Biochemist: The target is a bacterial glycoside hydrolase family 13 N-terminal Ig-like domain-containing protein, and the binder is an 80-residue minibinder.

Target sequence: MELTAIYHRPESEYAYLYKEDQLHIRIRTKINDVQKVILHYGDPFIFIEDKYEAKKEMTKVTSDALFDYWQITVSVDFLRIQYLFELLDKEGKGIFM

Starting design: GEEEEIIIFIIFPEDDDDDGGYDRIVIILRIIRDENGRILDMRARVIIKNPRLFRRAREYLEFIARRYNAVINEIIFELQ

Computed backbone of the complex, before any changes:
């Protein structure tokens, strides 16, 4: 997995609020390098011991010659959210970012 | 050690001066852990566009430090 090709930045086209209750999230990976991207998300001030409240698979929405682009829209029901990414390679080995 | 990055959005309802959305505090929290899961280092970058949120952002960082039972070794504030 090519770590230097992975890109995410909040407060950009890669993460922005649409209305007060929807967060658009995008992450970039090297073309054909990452098999699955899972967003883990939940409330930053209610910690569940074993993990975030929710996880959802992101969708590969487009690609160019160098990169794959993954996207999801999640609801922000209580005006706060935390998230991180789990990236799985073709062998099923994962990293958290 | 293993490094993880957690993104936190805290959103404040409608603001009269808001040109393109709602006021918010965005925290980029970086945590480095040892092999046993113990926190070795925790650092924060905080993005705000409204300086009136600075005190509120510090309050959230103090809460985060308490919940992780760790010290935030470096805090960087980024104004729009």
């Amino acid at each position: 997995m090519e770590l230097t090709a992975i890109y995410h930045r909040p407060e950009s086209e890669y993460a922005y609020l649409y209305k007060e209750d929807q967060l658009h999230i995008r992450i970039r990976t090297k073309i054909n390098d990452v098999q699955k991207v899972i967003l883990h998300y939940g409330d930053p001030f209610i910690f569940i011991e074993d993990k975030y409240e929710a996880k959802k698979e992101m969708t590969k929405v487009t690609s160019d010659a160098l990169f794959d682009y993954w996207q999801i829209t999640v609801s922000v029901d209580f005006l706060r959210i935390q998230y991180l990414f789990e990236l799985l390679d073709k062998e099923g080995k994962g990293i958290f970012m | 050690g293993e490094e993880e990055e957690i993104i936190i959005f805290i959103i404040f309802p409608e603001d009269d001066d808001d040109d393109g959305g709602y006021d918010r505090i965005v925290i980029i929290l970086r945590i480095i852990r040892d092999e046993n899961g113990r926190i070795l280092d925790m650092r924060a970058r905080v993005i705000i566009k409204n300086p009136r949120l600075f005190r509120r952002a510090r309050e959230y960082l103090e809460f985060i430090a308490r919940r992780y039972n760790a010290v935030i070794n470096e805090i960087i504030f980024e104004l729009q």

How does this design sit?

Structural biologist: Every structure and outcome here comes from prediction, not from measurement. The binder's first strand pairs with the target, with I7, F9 and I11 making backbone hydrogen bonds to target Y83, I81 and L79. Binder R24, V26, I28 and I47 gather around target P10 and E11, while the binder's helix covers target F45 and F47.

Biochemist: Binder R24 forms a salt bridge with target E11, and V26 rests against target P10 and E11. What does R24Y+V26H do?

Structural biologist: It scores below the start, which remains the running best. H26 adds a hydrogen bond to the target's P10 backbone, but Y24 only grazes target E11. Losing the salt bridge may be the cost, though the two changes aren't separated.

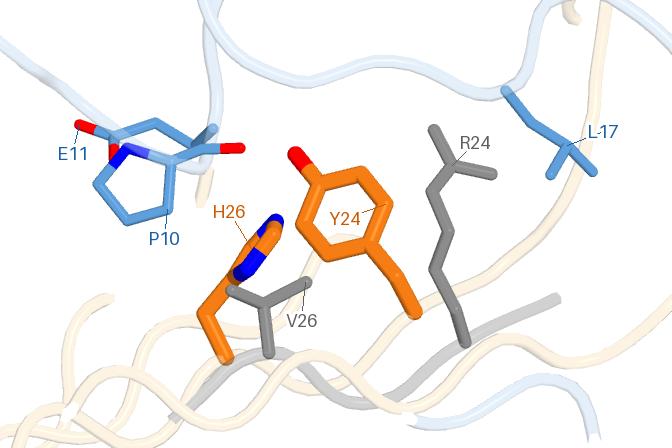
R24Y+V26H near target P10, E11 and L17, with old side chains gray, new ones orange and target residues blue. These views use one predicted model apiece and draw its polar contacts as dashes; the text follows the consensus of the predictions, so the two can differ.

Biochemist: On the binder's helix, F63 lies against target F45. How about F63R?

Structural biologist: That is predicted to bind better and becomes the running best. R63 still touches target F45, but sits near the similarly charged target R80, so the contacts don't explain the gain.

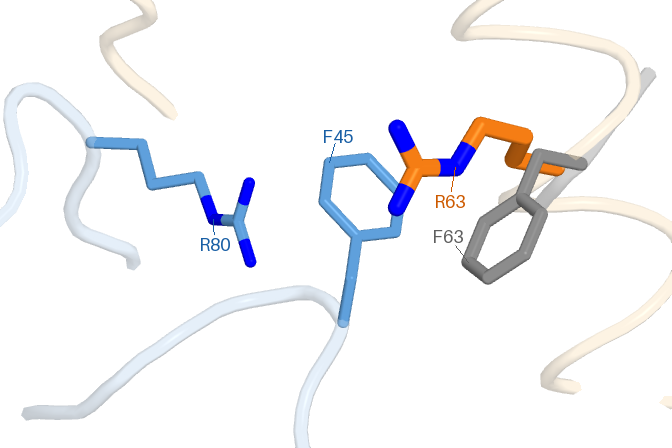
F63R beside target F45 and R80.

Biochemist: Binder I8 touches target P44 and Q82, while F9 now touches target A15 and L23 and pairs with I81. And I8T+F9V?

Structural biologist: The pair is computed to be favorable and joins F63R in the running best. The pose shifts: T8 takes over binder I7's backbone bond to target Y83, V9 meets target P44, and binder I10 reaches target P10. The strand appears to slide by one residue, which may seat its side chains better. Neither change can be credited alone.

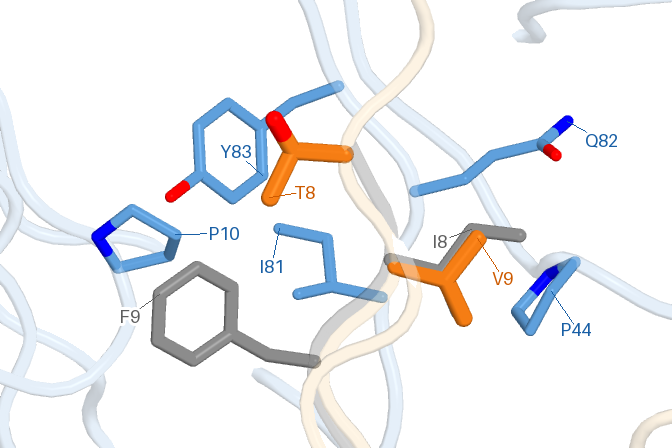
I8T+F9V near target P10, P44, I81, Q82 and Y83, with the old binder laid onto the new pose.

Biochemist: Binder R67 now contacts target F45 and F47 and hydrogen-bonds to their backbones, and binder Q80 just brushes target E11. What of R67I+Q80H?

Structural biologist: It scores level with the running best and isn't kept. I67 retains only the contact with target F45, and H80 stays peripheral. The arginine's hydrogen bonds seem dispensable.

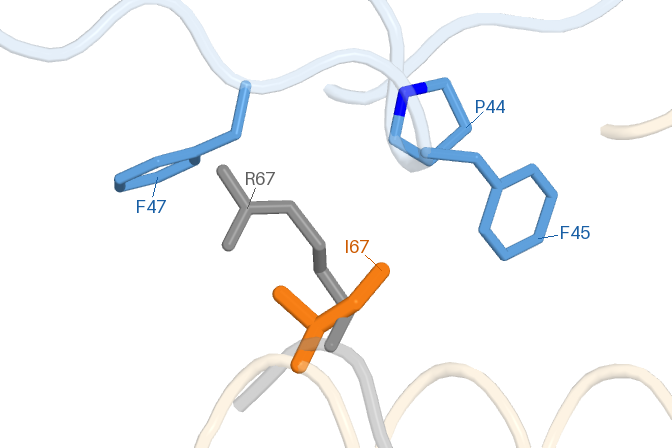
R67I beside target P44, F45 and F47.

Biochemist: In this pose, binder I11 leans on target R80, and R24 touches target E11 while bonding to the backbone of target P10, S12 and A15. How does I11P+R24Q fare?

Structural biologist: It is predicted to bind far worse and is dropped. No reliable pose emerges, so there are no contacts to read. Proline lacks a backbone NH and could distort the strand, while glutamine probably cannot reproduce arginine's spread of hydrogen bonds.

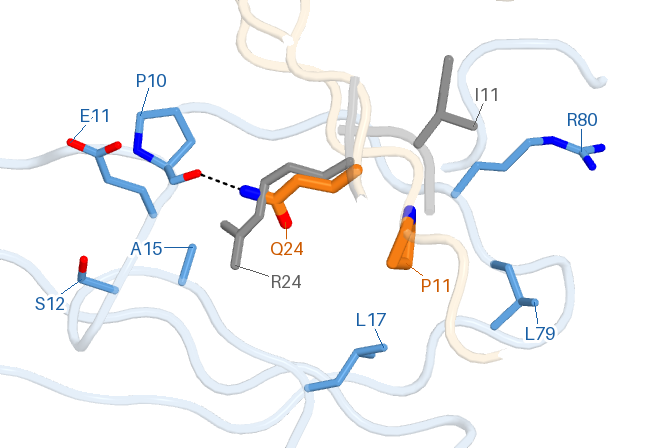
I11P+R24Q with target P10, E11, S12, A15 and R80.

Biochemist: Binder F12 nestles among target L17, L23 and L79, and pairs with the L79 backbone. What happens with F12Y?

Structural biologist: This mutant scores below the running best, so phenylalanine stays. Y12 keeps the backbone bond and its contacts with target L17 and L79, but loses L23. The added hydroxyl is probably a poor match for this hydrophobic pocket.

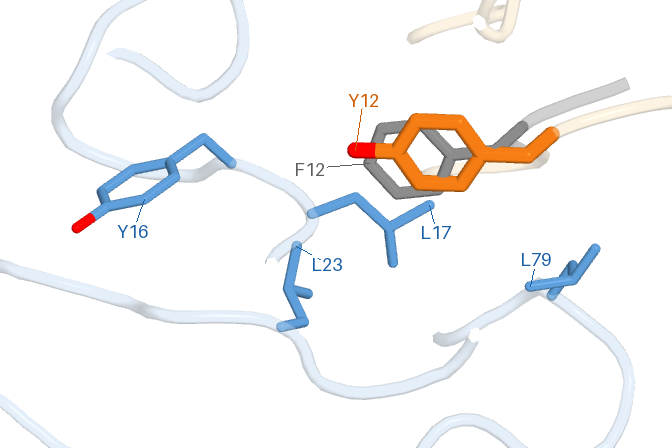
F12Y among target Y16, L17, L23 and L79.

Biochemist: Binder Y60 sits against target F45, and R67 holds target F45 and F47. And Y60E+R67W?

Structural biologist: The computed effect is neutral, and neither is kept. E60 hardly reaches target F45, while W67 touches target F45, I46 and I48 and bonds to the P44 backbone. A loss and a gain may cancel, or both may matter little.

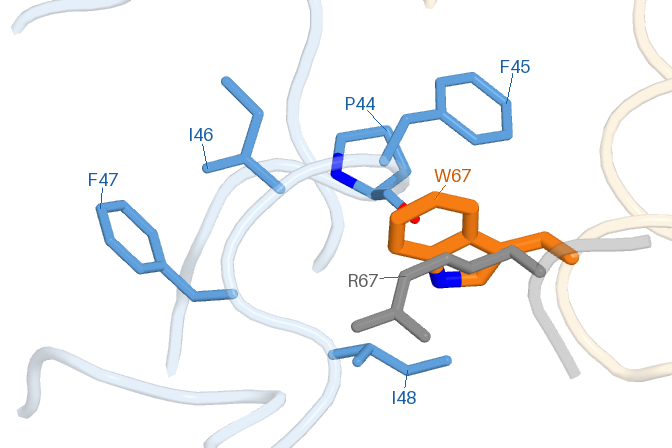
R67W along the target loop from P44 to I48.

Biochemist: With binder F12 among the target's leucines and R63 on target F45, what does F12M+R63T give?

Structural biologist: It is computed to be unfavorable and is set aside. T63 still meets target F45, but M12 loses target L23, as tyrosine did. That suggests phenylalanine fills the pocket better, although R63T may contribute.

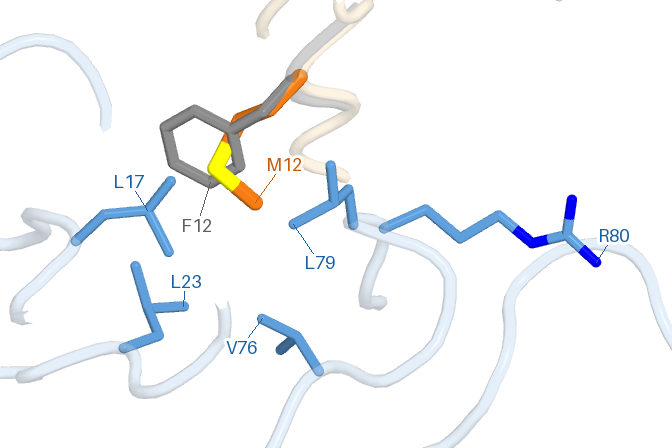
F12M near target L17, L23, V76 and L79.

Biochemist: Binder V9 touches target P44, and R67 bonds to the target's F45 loop. What about V9N+R67G?

Structural biologist: Predicted binding is worse, so the running best stands. G67 makes little contact, and N9 bonds to the backbones of target P10 and I81. Binder I7 pairs with target Y83 again, so the strand seems to slip back to its starting register, perhaps undoing the earlier gain.

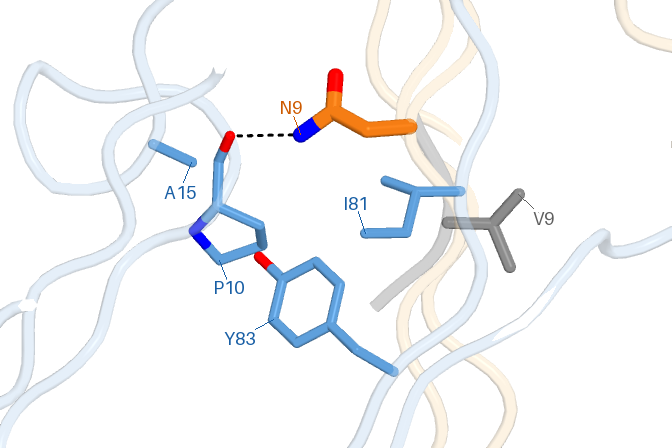
V9N near target P10, A15, I81 and Y83, with the old binder laid onto the new pose.

Biochemist: Binder E14 only skims target L79. And E14P?

Structural biologist: It scores about the same and isn't adopted. P14 has no consistent target contact, suggesting this loop position contributes little.

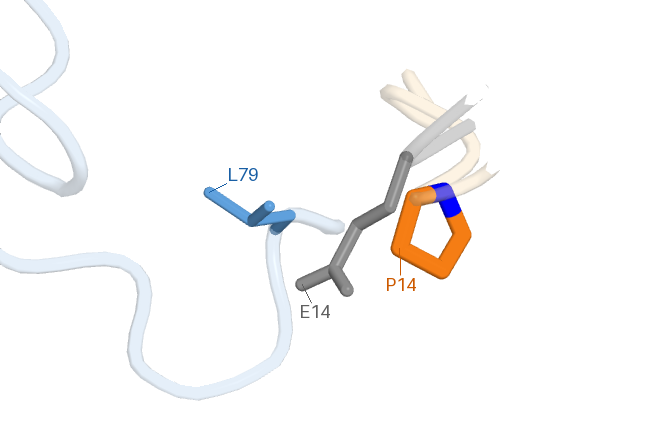
E14P near target L79.

Biochemist: Binder I7 rests on target Q82, and R33 lies near the like charge of target K51. How does I7M+R33K compare?

Structural biologist: It is predicted to bind about equally, so nothing carries forward. M7 adds contacts with target K51 and Y52, apparently to little effect, and K33 leaves the two positive charges close together.

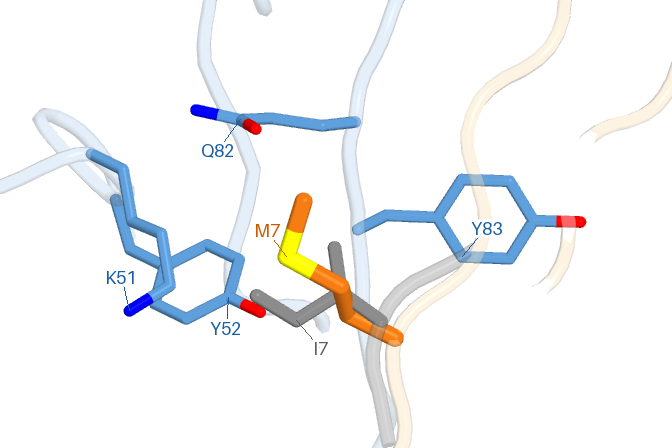
I7M beside target K51, Y52, Q82 and Y83.

Biochemist: Binder Y22 now touches target L17. What does Y22F do?

Structural biologist: It scores on a par with the running best, and tyrosine stays. F22 makes the same contact, so the hydroxyl seems unimportant here.

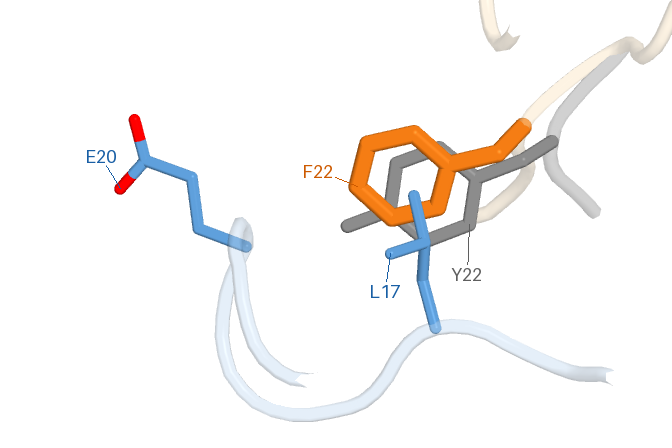
Y22F near target L17 and E20.

Biochemist: Binder E5 has a salt bridge to target K51, and R63 contacts target F45. What about E5R+R63F?

Structural biologist: Together they are computed to be neutral and aren't kept. R5 trades the salt bridge for contact with target F96, and F63 lies on target F45. Arginine's earlier advantage at 63 may not persist in this pose, or the changes may offset each other.

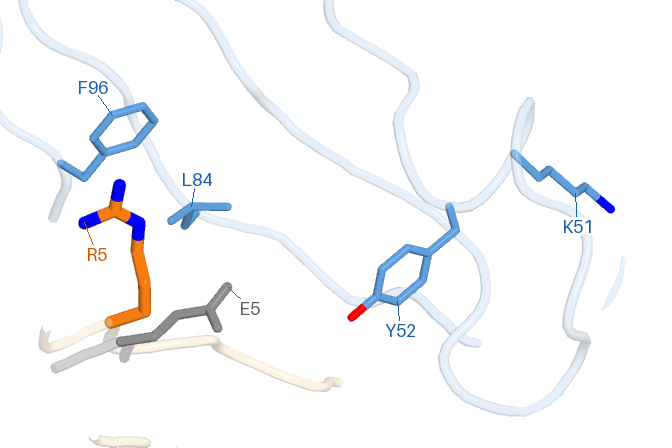
E5R with target K51, Y52, L84 and F96.

Biochemist: Binder F12 occupies the leucine pocket, and R24 bonds to the target backbone at P10, S12 and A15. And F12E+R24Q?

Structural biologist: That scores far below the running best and is discarded. The binder can't be placed with confidence. Burying a carboxylate among leucines is probably costly, but this mutant shares R24Q with I11P+R24Q, so losing the arginine could matter too.

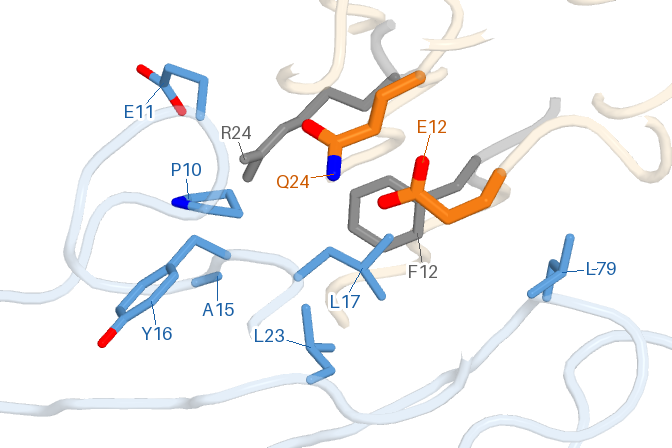
F12E+R24Q with target P10, E11, A15, L17, L23 and L79.

Biochemist: Binder I7 meets target Q82, and R63 sits on target F45 near R80. What comes of I7L+R63D?

Structural biologist: Predicted binding is essentially unchanged, and the running best holds. L7 touches target Y52 instead, and D63 keeps target F45. Removing the like-charge pairing brings no evident benefit, so charge at 63 may count for little.

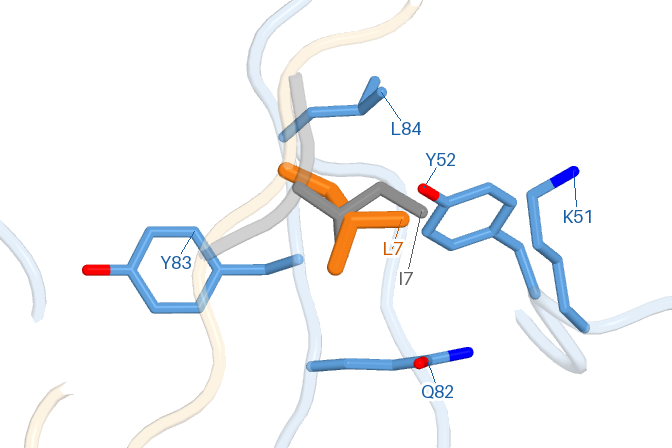
I7L near target K51, Y52, Q82 and L84.

Biochemist: What about E5N alone, where the binder's glutamate pairs with target K51?

Structural biologist: It scores much the same and isn't retained. N5 makes no stable contact, which suggests the salt bridge adds little.

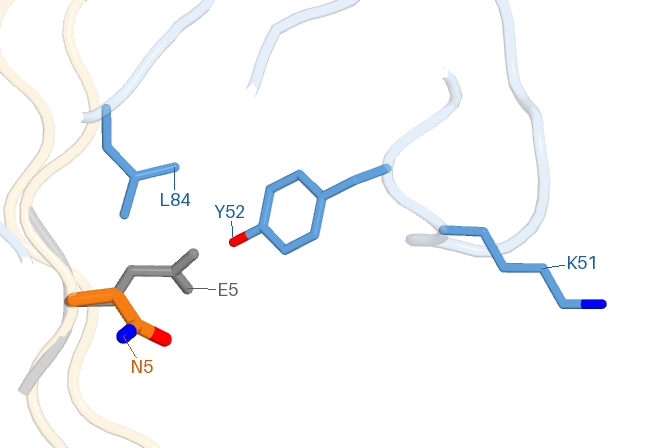
E5N near target K51, Y52 and L84.

Biochemist: And E14L, at the binder position that grazes target L79?

Structural biologist: It is computed to be neutral, so glutamate remains. L14 does settle against target L79, but contact at the pocket's edge apparently earns little.

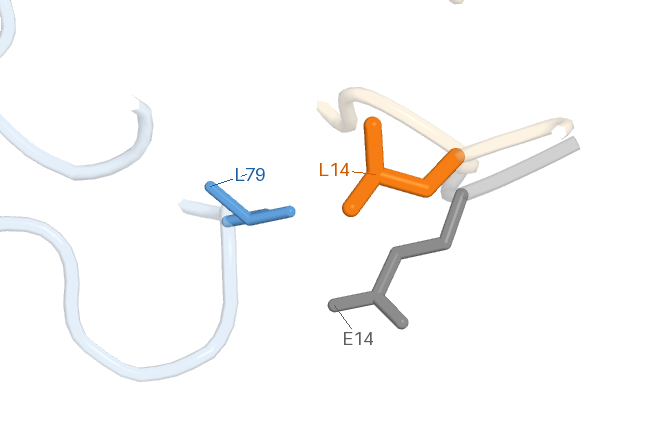
E14L beside target L79.

Biochemist: Binder R67 touches and hydrogen-bonds to target F45 and F47. How does R67L do by itself?

Structural biologist: It is predicted to bind about as well and isn't carried forward. L67 touches target F47 without either hydrogen bond, more direct evidence that those bonds are optional.

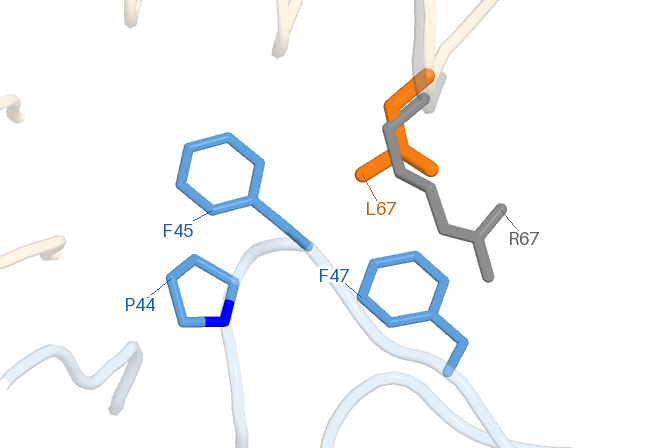
R67L beside target P44, F45 and F47.

Biochemist: Binder E5 pairs with target K51, and Y68 lies against target F47. What does E5R+Y68R do?

Structural biologist: It scores above the running best and replaces it. R5 touches target L84, while R68 forms a salt bridge with target E49 and a hydrogen bond to Q82. Those polar contacts are a plausible cause, since E5R brought no gain alongside R63F, but no mutant isolates Y68R.

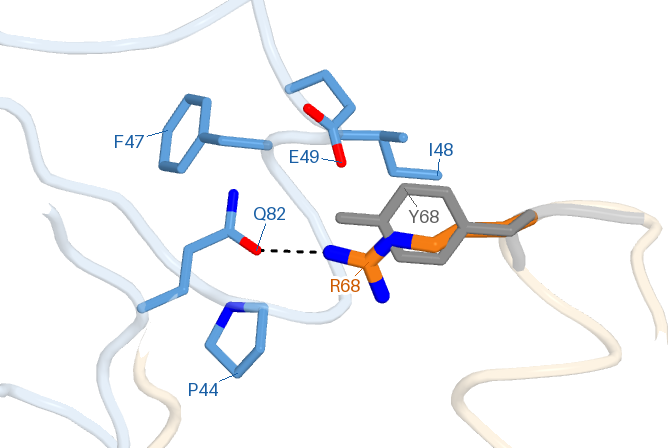
Y68R among target P44, F47, I48, E49 and Q82.

Biochemist: Which design is best overall?

Structural biologist: The one carrying E5R+I8T+F9V+F63R+Y68R. It is predicted to bind far better than the start, with a confidently modelled interface.

Final design: GEEERIITVIIFPEDDDDDGGYDRIVIILRIIRDENGRILDMRARVIIKNPRLFRRAREYLERIARRRNAVINEIIFELQ

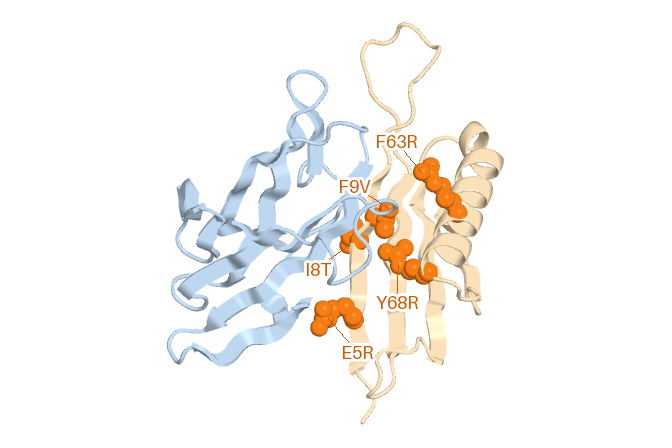
The whole final complex, with the target pale blue, the binder pale orange and side chains that differ from the start as orange spheres.

Biochemist: So what does this target want from a binder?

Structural biologist: The predictions favor strand pairing in which binder T8, I10 and F12 bond to the backbones of target Y83, I81 and L79, with threonine and valine together at 8 and 9. They favor phenylalanine at 12, reaching target L23 in the leucine pocket, and probably arginine at 24 against the backbone of target P10, S12 and A15, though 24 never changes alone. The binder's helix covers target F45 with positions 60, 63, 64 and 67, and arginine at 68 appears to suit target E49 and Q82.

Binder positions 5, 7, 14, 22, 63 and 67 tolerate some variety, and extra contact at 7 or 14 brings no computed gain. The predictions argue against a hydroxyl or a negative charge at 12 and, on the evidence of paired changes, against methionine there, proline at 11, replacing R24, or an asparagine at 9 that may pull the strand back to its starting register.